Side-chain preferences of a minibinder against a DUF736 protein

A tyrosine on one of the target's strands lay at the heart of the binding site, where it met several side chains from the same binder helix. The target was a DUF736 domain-containing protein from Sphingomonadaceae, and the binder was a helical miniprotein of 65 residues. All structures and outcomes reported here came from computer modelling and were not checked by experiment.

Target sequence: MPAIGYVTRDENGTFKGQLKTLSIRAEIAIVPNSRKANDVQPDYRVLAGDVEIGAGWMRRSEASGRDYVSLSLAAPEFGPRRLYANLGRAAGQDENVFAVLWNPAD

Starting binder sequence: GLSFAEQSERILKELAERVEKGEASKQEWFDAFYALLERAAELGDKEAAKKIWSEWDKFMNRFYN

Computed backbone of the complex, before any changes:
């Protein structure tokens, strides 16, 4: 899965960084969902500036046993289709650095 | 009839077979998955969420491993 951005987790559990593609550079924040009403609701909200563009769910990989975040994103810059990605630890980086790994859908 | 949890599982399994056969796209599967997950969240339906996420694990292993 190719990386389309990198984010860094802060002491509050928020991930901040950029989506970086050939034509898109967007500052994003992946913020703990303090408004969660039940265990099924997303664990994170994804923001670009003041605009909510998606959500995230904490997962554990059965294959590796590692935690990751499943992301569903929508914005005009992605076209009419939603963009799906996983947030995972970046290899060879600080433990707080995470890659946004694109799930190609076609 | 099938419960929402059972219907969700059936929908995702059947759609995954169509993806395997080239009759549907991975995009269609992801769209269905997140729509069902959003509905499960609205209902607070933990059984449905568990089945939906189980199908996620299978799909990722099958098509992205």
């Amino acid at each position: 899965m190719p990386a389309i951005g990198y984010v860094t987790r802060d002491e509050n559990g928020t991930f901040k960084g950029q989506l970086k593609t050939l034509s898109i550079r967007a500052e994003i924040a992946i913020v703990p969902n303090s408004r969660k009403a039940n265990d099924v609701q997303p664990d994170y909200r994804v923001l670009a500036g003041d605009v909510e563009i998606g959500a995230g769910w904490m997962r554990r990989s059965e294959a590796s046993g590692r935690d990751y975040v499943s992301l569903s994103l929508a914005a005009p810059e992605f076209g009419p289709r939603r963009l799906y990605a996983n947030l995972g630890r970046a290899a060879g980086q600080d433990e707080n650095v995470f890659a946004v790994l694109w799930n190609p859908a076609d | 009839g099938l419960s929402f949890a059972e219907q969700s599982e059936r929908i995702l399994k059947e759609l995954a077979e169509r993806v395997e056969k080239g009759e549907a796209s991975k995009q269609e599967w992801f769209d269905a998955f997140y729509a069902l997950l959003e509905r499960a969240a609205e209902l607070g339906d933990k059984e449905a969420a568990k089945k939906i996420w189980s199908e996620w694990d299978k799909f990722m292993n099958r098509f992205y491993n």

That tyrosine, Y84, shared the target's strands with W57, R59, Y68, S70 and S72. Around them were loops bearing N38 to Q41, R81 and R82, and the C-terminal residues N103 to D106. The binder engaged this surface with its second and third helices and its tail. Every substitution below was made in the binder, and each design was compared with the baseline, the best design up to that point, beginning with the starting sequence.

The first design combined K26G and Y34R and gave a large predicted loss. On the second helix, K26 had rested against target A105, while Y34 had lain against target W57, S72 and Y84 and hydrogen-bonded to S70. The variant could not be placed reliably on the target. Removing the lysine side chain or bringing a charge between the aromatic rings could each have been responsible.

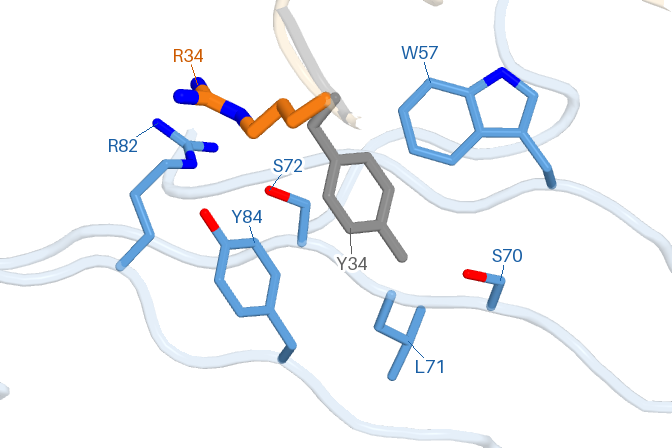
Y34R, laid onto the earlier pose near target W57, S70, S72 and Y84, with the old side chain gray, the new one orange and target residues blue. The close-ups each come from a single predicted structure, whose polar contacts are dashed; the text follows the consensus of the predictions, so the two can differ.

F30R alone also produced a large predicted loss. The phenylalanine had been seated against target Y84, N103 and A105, and with arginine the model found no dependable binding mode. A flexible, charged side chain was probably a poor replacement for a nonpolar one against the tyrosine ring and the alanine methyl group.

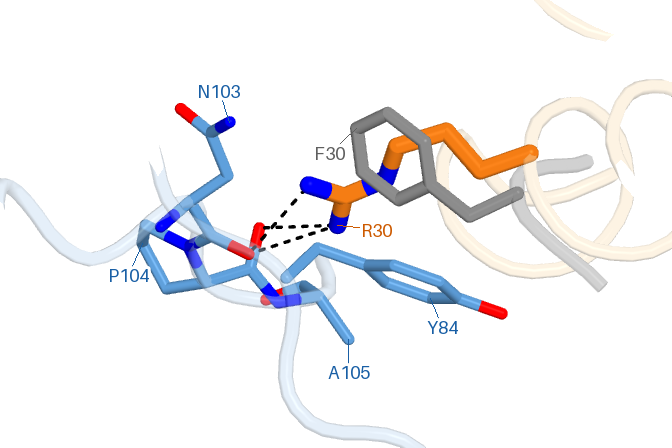
F30R beside target Y84, N103 and A105.

A large predicted loss followed D31Y. The aspartate, next along the second helix, had formed a hydrogen bond with target Y84, and without it the binder's placement became uncertain. Tyrosine can hydrogen-bond too, but its hydroxyl lies at the end of a bulky ring and presumably could not stand in for the short carboxylate.

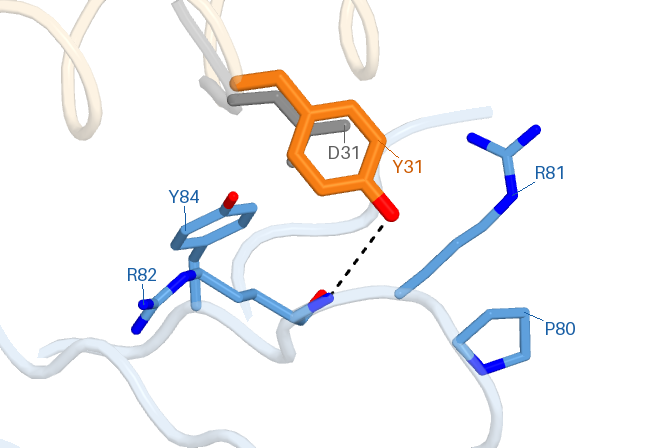
D31Y among target R81, R82 and Y84.

L37F, A40L and A41V together led to a large predicted loss. All three enlarged side chains toward the end of the second helix. L37 had leaned on target W57, A40 had grazed target V40, and A41 had touched target V40 and Q41 while its backbone bonded to N38. No reliable complex emerged, which suggested crowding without identifying its source.

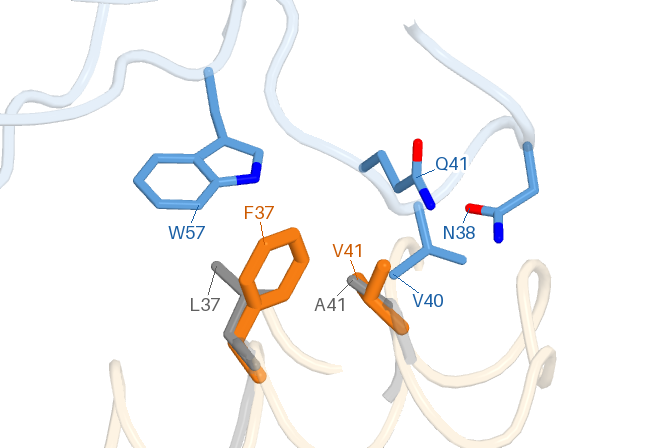
A41V and L37F, laid onto the earlier pose near target N38, V40, Q41 and W57.

Y34L brought a large predicted gain and became the baseline. Leucine kept the contacts with target W57, S72 and Y84 and added one with R82. The hydrogen bond to target S70 disappeared, as did one between binder Q27 and target R81, yet the design improved. A smaller, uncharged side chain apparently fitted between the target's rings more comfortably than tyrosine had.

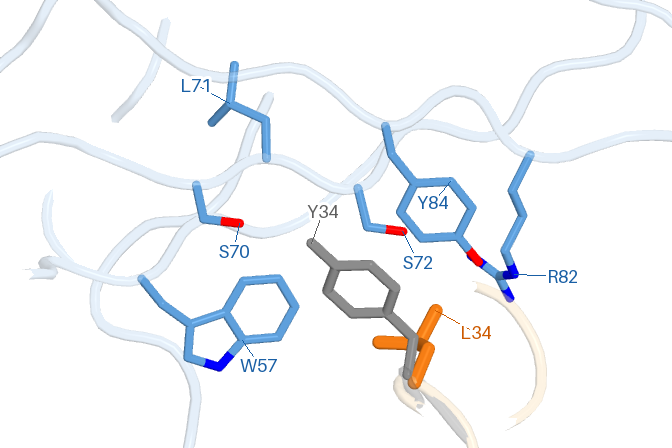
Y34L among target W57, S70, S72, R82 and Y84.

Adding F30L and A41G yielded a further predicted gain, and both were carried forward. L30 stayed against target Y84 and kept a backbone hydrogen bond to it, but no longer reached N103 or A105. G41 gave up the alanine's nonpolar contacts and bonded through its backbone to target Q41 as well as N38. Binder K26 lost a backbone bond to target A105. Glycine may have let the helix end settle closer to the loop, although the two effects were not separated.

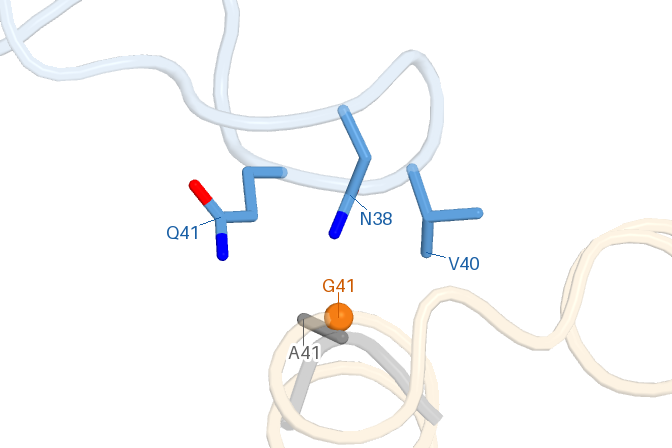
A41G beside target N38, V40 and Q41.

The pairing of L30F with W56R left the prediction essentially unchanged, so the baseline was retained. The restored phenylalanine made the same contacts with target Y84 as leucine. On the third helix, R56 preserved the tryptophan's hydrogen bond to target Y68 and added one to N86. Either both substitutions were close to neutral or their effects cancelled.

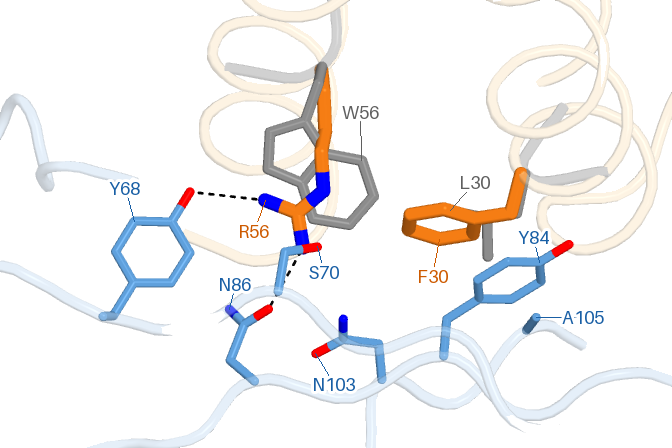
W56R and L30F with target Y68, Y84 and N86.

Q27L, L30M and L34V resulted in a large predicted loss. On the second helix, the glutamine had bonded to target R81, a link present again in this baseline, and to the backbone of R82. Leucine could make neither bond, though it touched target Y84. M30 behaved much like L30, but the short V34 reached only target R82, leaving W57, S72 and Y84. Binder W56 also lost its bond to target Y68. The changes at 27 and 34 seemed the likelier causes.

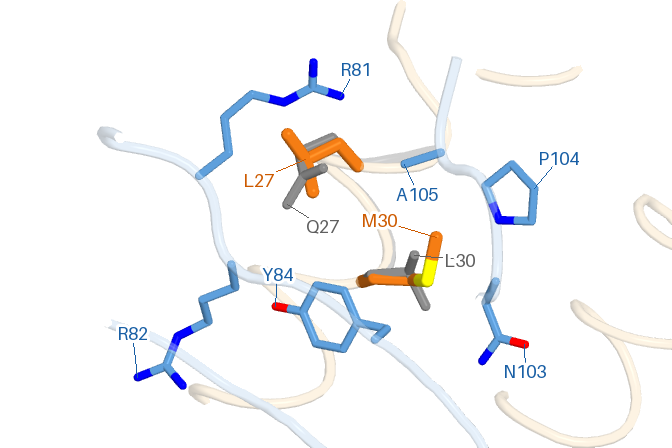
Q27L and L30M near target R81, R82, Y84 and A105.

With Y64R, the outcome was a large predicted loss. This tyrosine in the binder's tail had lain against target N103 and P104 and hydrogen-bonded to the P104 backbone, whereas arginine found no lasting partner. Binder Q27 lost its backbone bond to target A105, and a new one from K26 to target D106 did not compensate. The flat ring and its hydroxyl probably helped to hold the target's C-terminal segment.

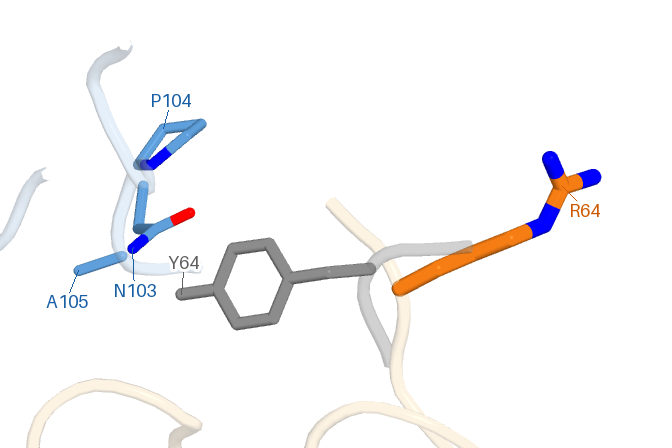
Y64R beside target N103, P104 and A105.

The design carrying Q27M, D31N and L34F registered a predicted loss. M27 touched target R81, Y84 and A105 but made none of the glutamine's hydrogen bonds. N31 still bonded to target Y84, although the backbone bond from binder L30 to that residue was gone. F34 contacted target W57, S72 and Y84 but not R82, much as the original tyrosine had. Lost polar contacts and the return of a ring at 34 were both plausible causes.

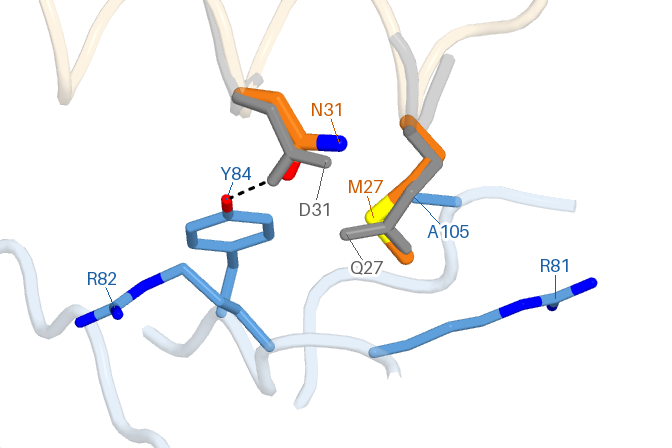
Q27M and D31N near target R81, R82, Y84 and A105.

L34N, A49G and W56H delivered a predicted gain, and all three entered the baseline. Asparagine, similar to leucine in size, stayed against target R82 and Y84 and traded the W57 contact for a hydrogen bond to S72. On the third helix, G49 only brushed target V40, and H56 lay at the fringe of target Y68 and S70 without the former bond to Y68. The bond to S72 offered an explanation, but no design isolated it.

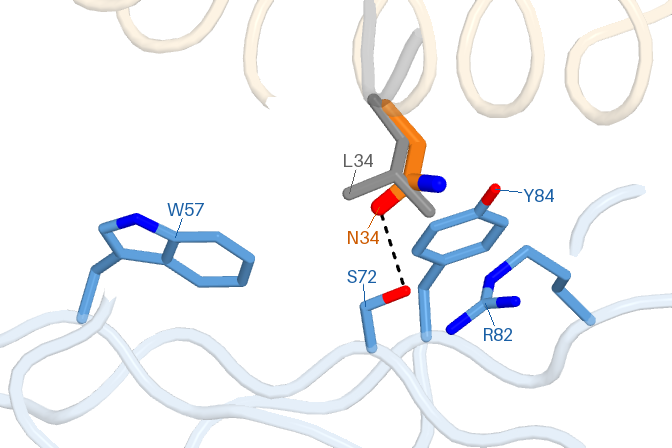
L34N among target W57, S72, R82 and Y84.

Introducing K26H and L37F caused a large predicted loss. Rings replaced the aliphatic chains that had met target A105 and W57, respectively, and the complex could no longer be modelled with confidence. L37F had now appeared in two such designs, hinting at limited room beside the target tryptophan, though it was never tested alone.

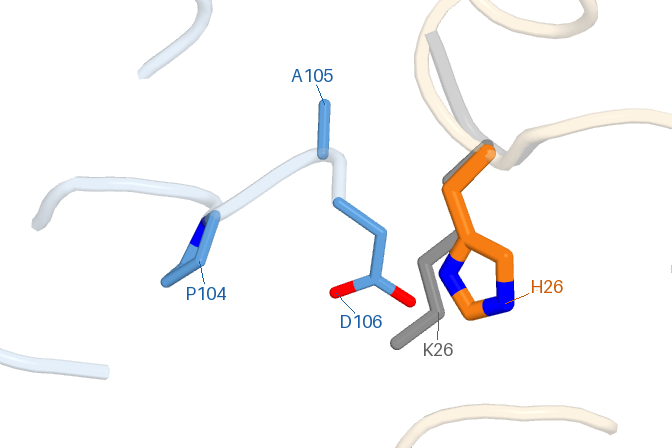
K26H, laid onto the earlier pose near target P104, A105 and D106.

K26L with D31E likewise incurred a large predicted loss. The baseline's contacts with target A105 and Y84 gave way to an unresolved binding mode. Glutamate kept the aspartate's charge but extended it by a methylene group, which may have spoiled the bond to Y84. Replacing the lysine could equally have mattered.

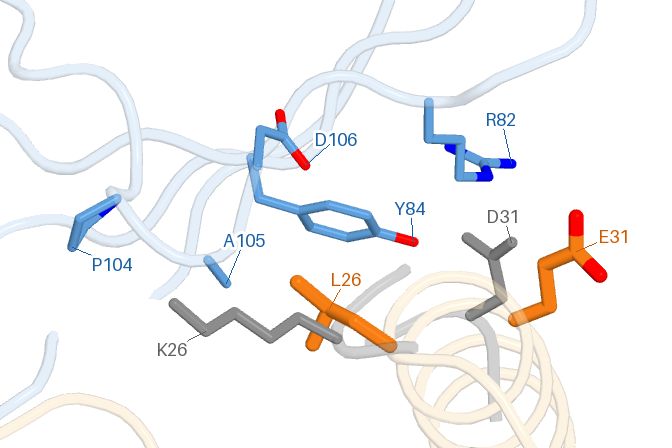
K26L and D31E near target Y84, A105 and D106.

For D31N and G44L, the predicted loss was large. N31 maintained the hydrogen bond to target Y84. In the loop between the binder's second and third helices, L44 pressed against target N38, which glycine had scarcely reached, and the backbone bond from binder G41 to N38 vanished. Leucine may have distorted a turn suited to glycine, though removing the charge at 31 could also have contributed.

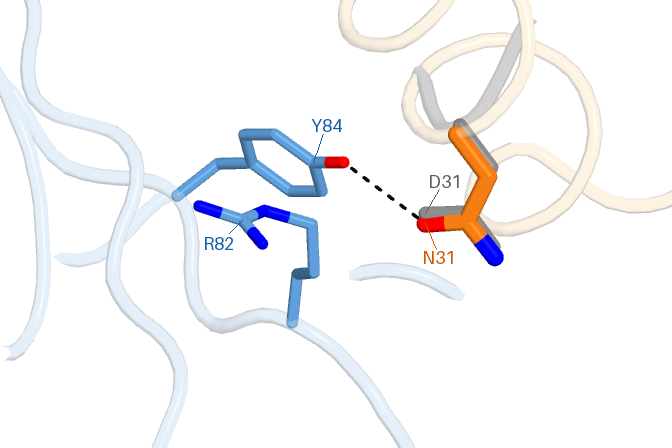
D31N beside target R82 and Y84.

A large predicted loss accompanied L30V, D31W and A40L. Both L30 and D31 had engaged target Y84, and binder A40 had sat at the edge of target V40. The variant had no trustworthy placement. Tryptophan at 31 recalled the earlier tyrosine, but valine's shorter reach and the added bulk at 40 were also possible causes.

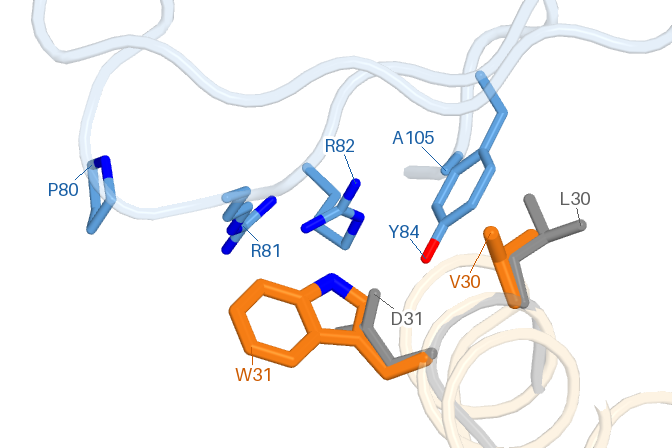
D31W and L30V, laid onto the earlier pose near target R81, R82 and Y84.

M60Q and Y64H amounted to a predicted loss. Late in the third helix, M60 had nestled against target M1 and N103, whereas glutamine only skimmed N103. H64 kept none of the tyrosine's contacts, so a smaller aromatic ring did not appear sufficient. A salt bridge formed between binder D57 and target R59 but did not offset these changes.

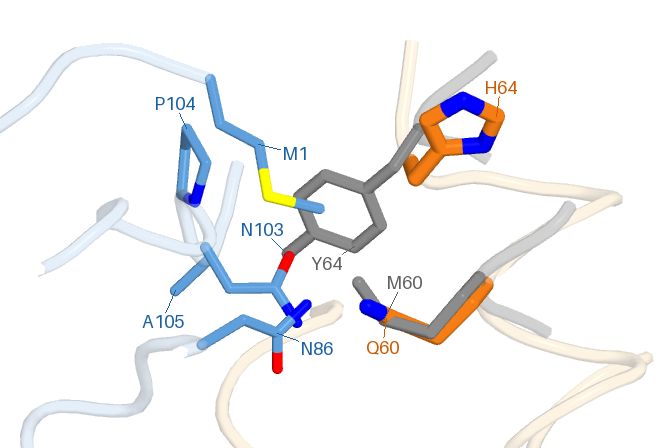
Y64H and M60Q near target M1, N103 and P104.

Combining L30F, N34R and M60P gave a large predicted loss. F30 added contact with target N103. R34 reached target W57 but gave up the bond to S72 and brought its positive charge close to target R82. P60, a residue that disrupts helices, left target M1 and N103, and binder Y64 lost its contacts too. Charge repulsion and a displaced tail probably outweighed the added contacts, which included the salt bridge from binder D57 to target R59.

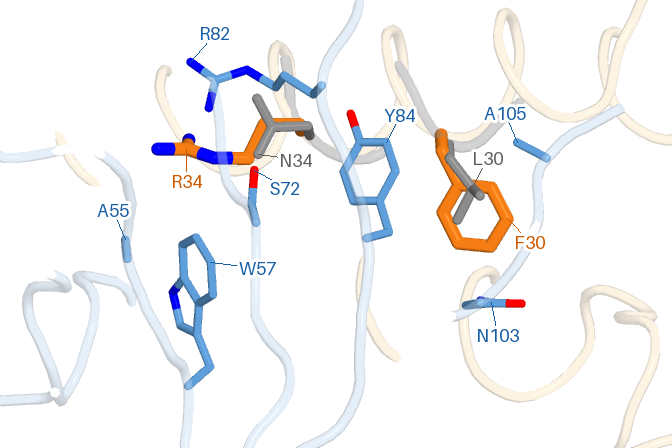
N34R and L30F among target W57, S72, R82, Y84 and N103.

D31Q on its own showed a predicted loss. Glutamine made only glancing contact with target Y84, and binder Q27 lost its bond to the backbone of target R82. Since the shorter asparagine had kept the Y84 bond, length seemed to govern that contact, although a role for charge remained possible.

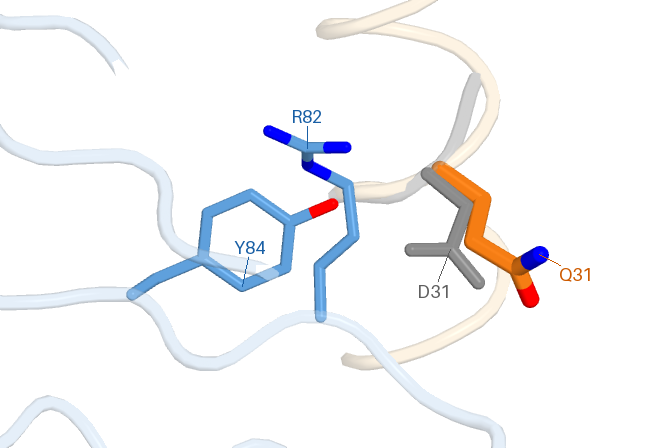
D31Q beside target R82 and Y84.

The best design overall was the one formed by adding L34N, A49G and W56H. It differed from the start by F30L, Y34N, A41G, A49G and W56H, and it represented a large predicted gain with a confidently modelled interface.

Final binder sequence: GLSFAEQSERILKELAERVEKGEASKQEWLDAFNALLERAGELGDKEAGKKIWSEHDKFMNRFYN

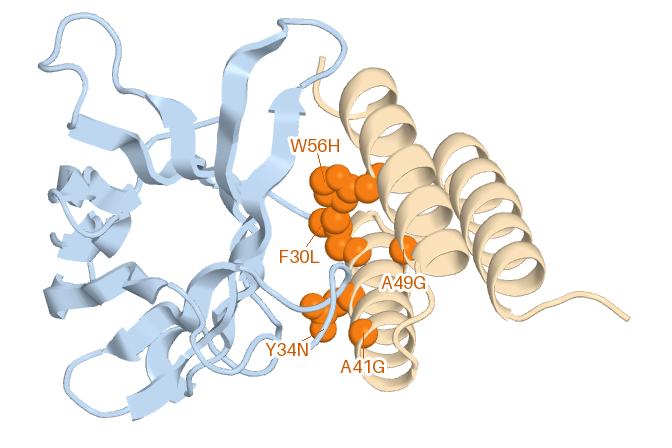
The final complex, with the target pale blue, the binder pale orange and the side chains that differ from the start as orange spheres.

The predictions favored a close fit around target Y84, built from binder positions 30, 31 and 34. Position 30 suited leucine or phenylalanine, but not arginine. Position 31 did best with the short, hydrogen-bonding aspartate, and every design that replaced it lost ground. Position 34 favored a medium-sized, uncharged side chain, either leucine reaching target W57 or asparagine bonding to target S72. At the other end of the site, the models favored tyrosine at 64 against target N103 and P104, supported by methionine at 60.

Less directly, the predictions favored keeping binder Q27 for its bond to the target R82 backbone, K26 against target A105 and L37 against target W57, with small residues at 40, 41 and 44 beside the target's N38 loop. Binder W53, against target W57, R59 and S70, and K46, paired with target D39, also carried the interface but were never varied, while position 56 appeared tolerant. The features to avoid, on these predictions, were arginine at 30, 34 or 64, long or bulky side chains at 31, added bulk near the end of the second helix, and proline at 60.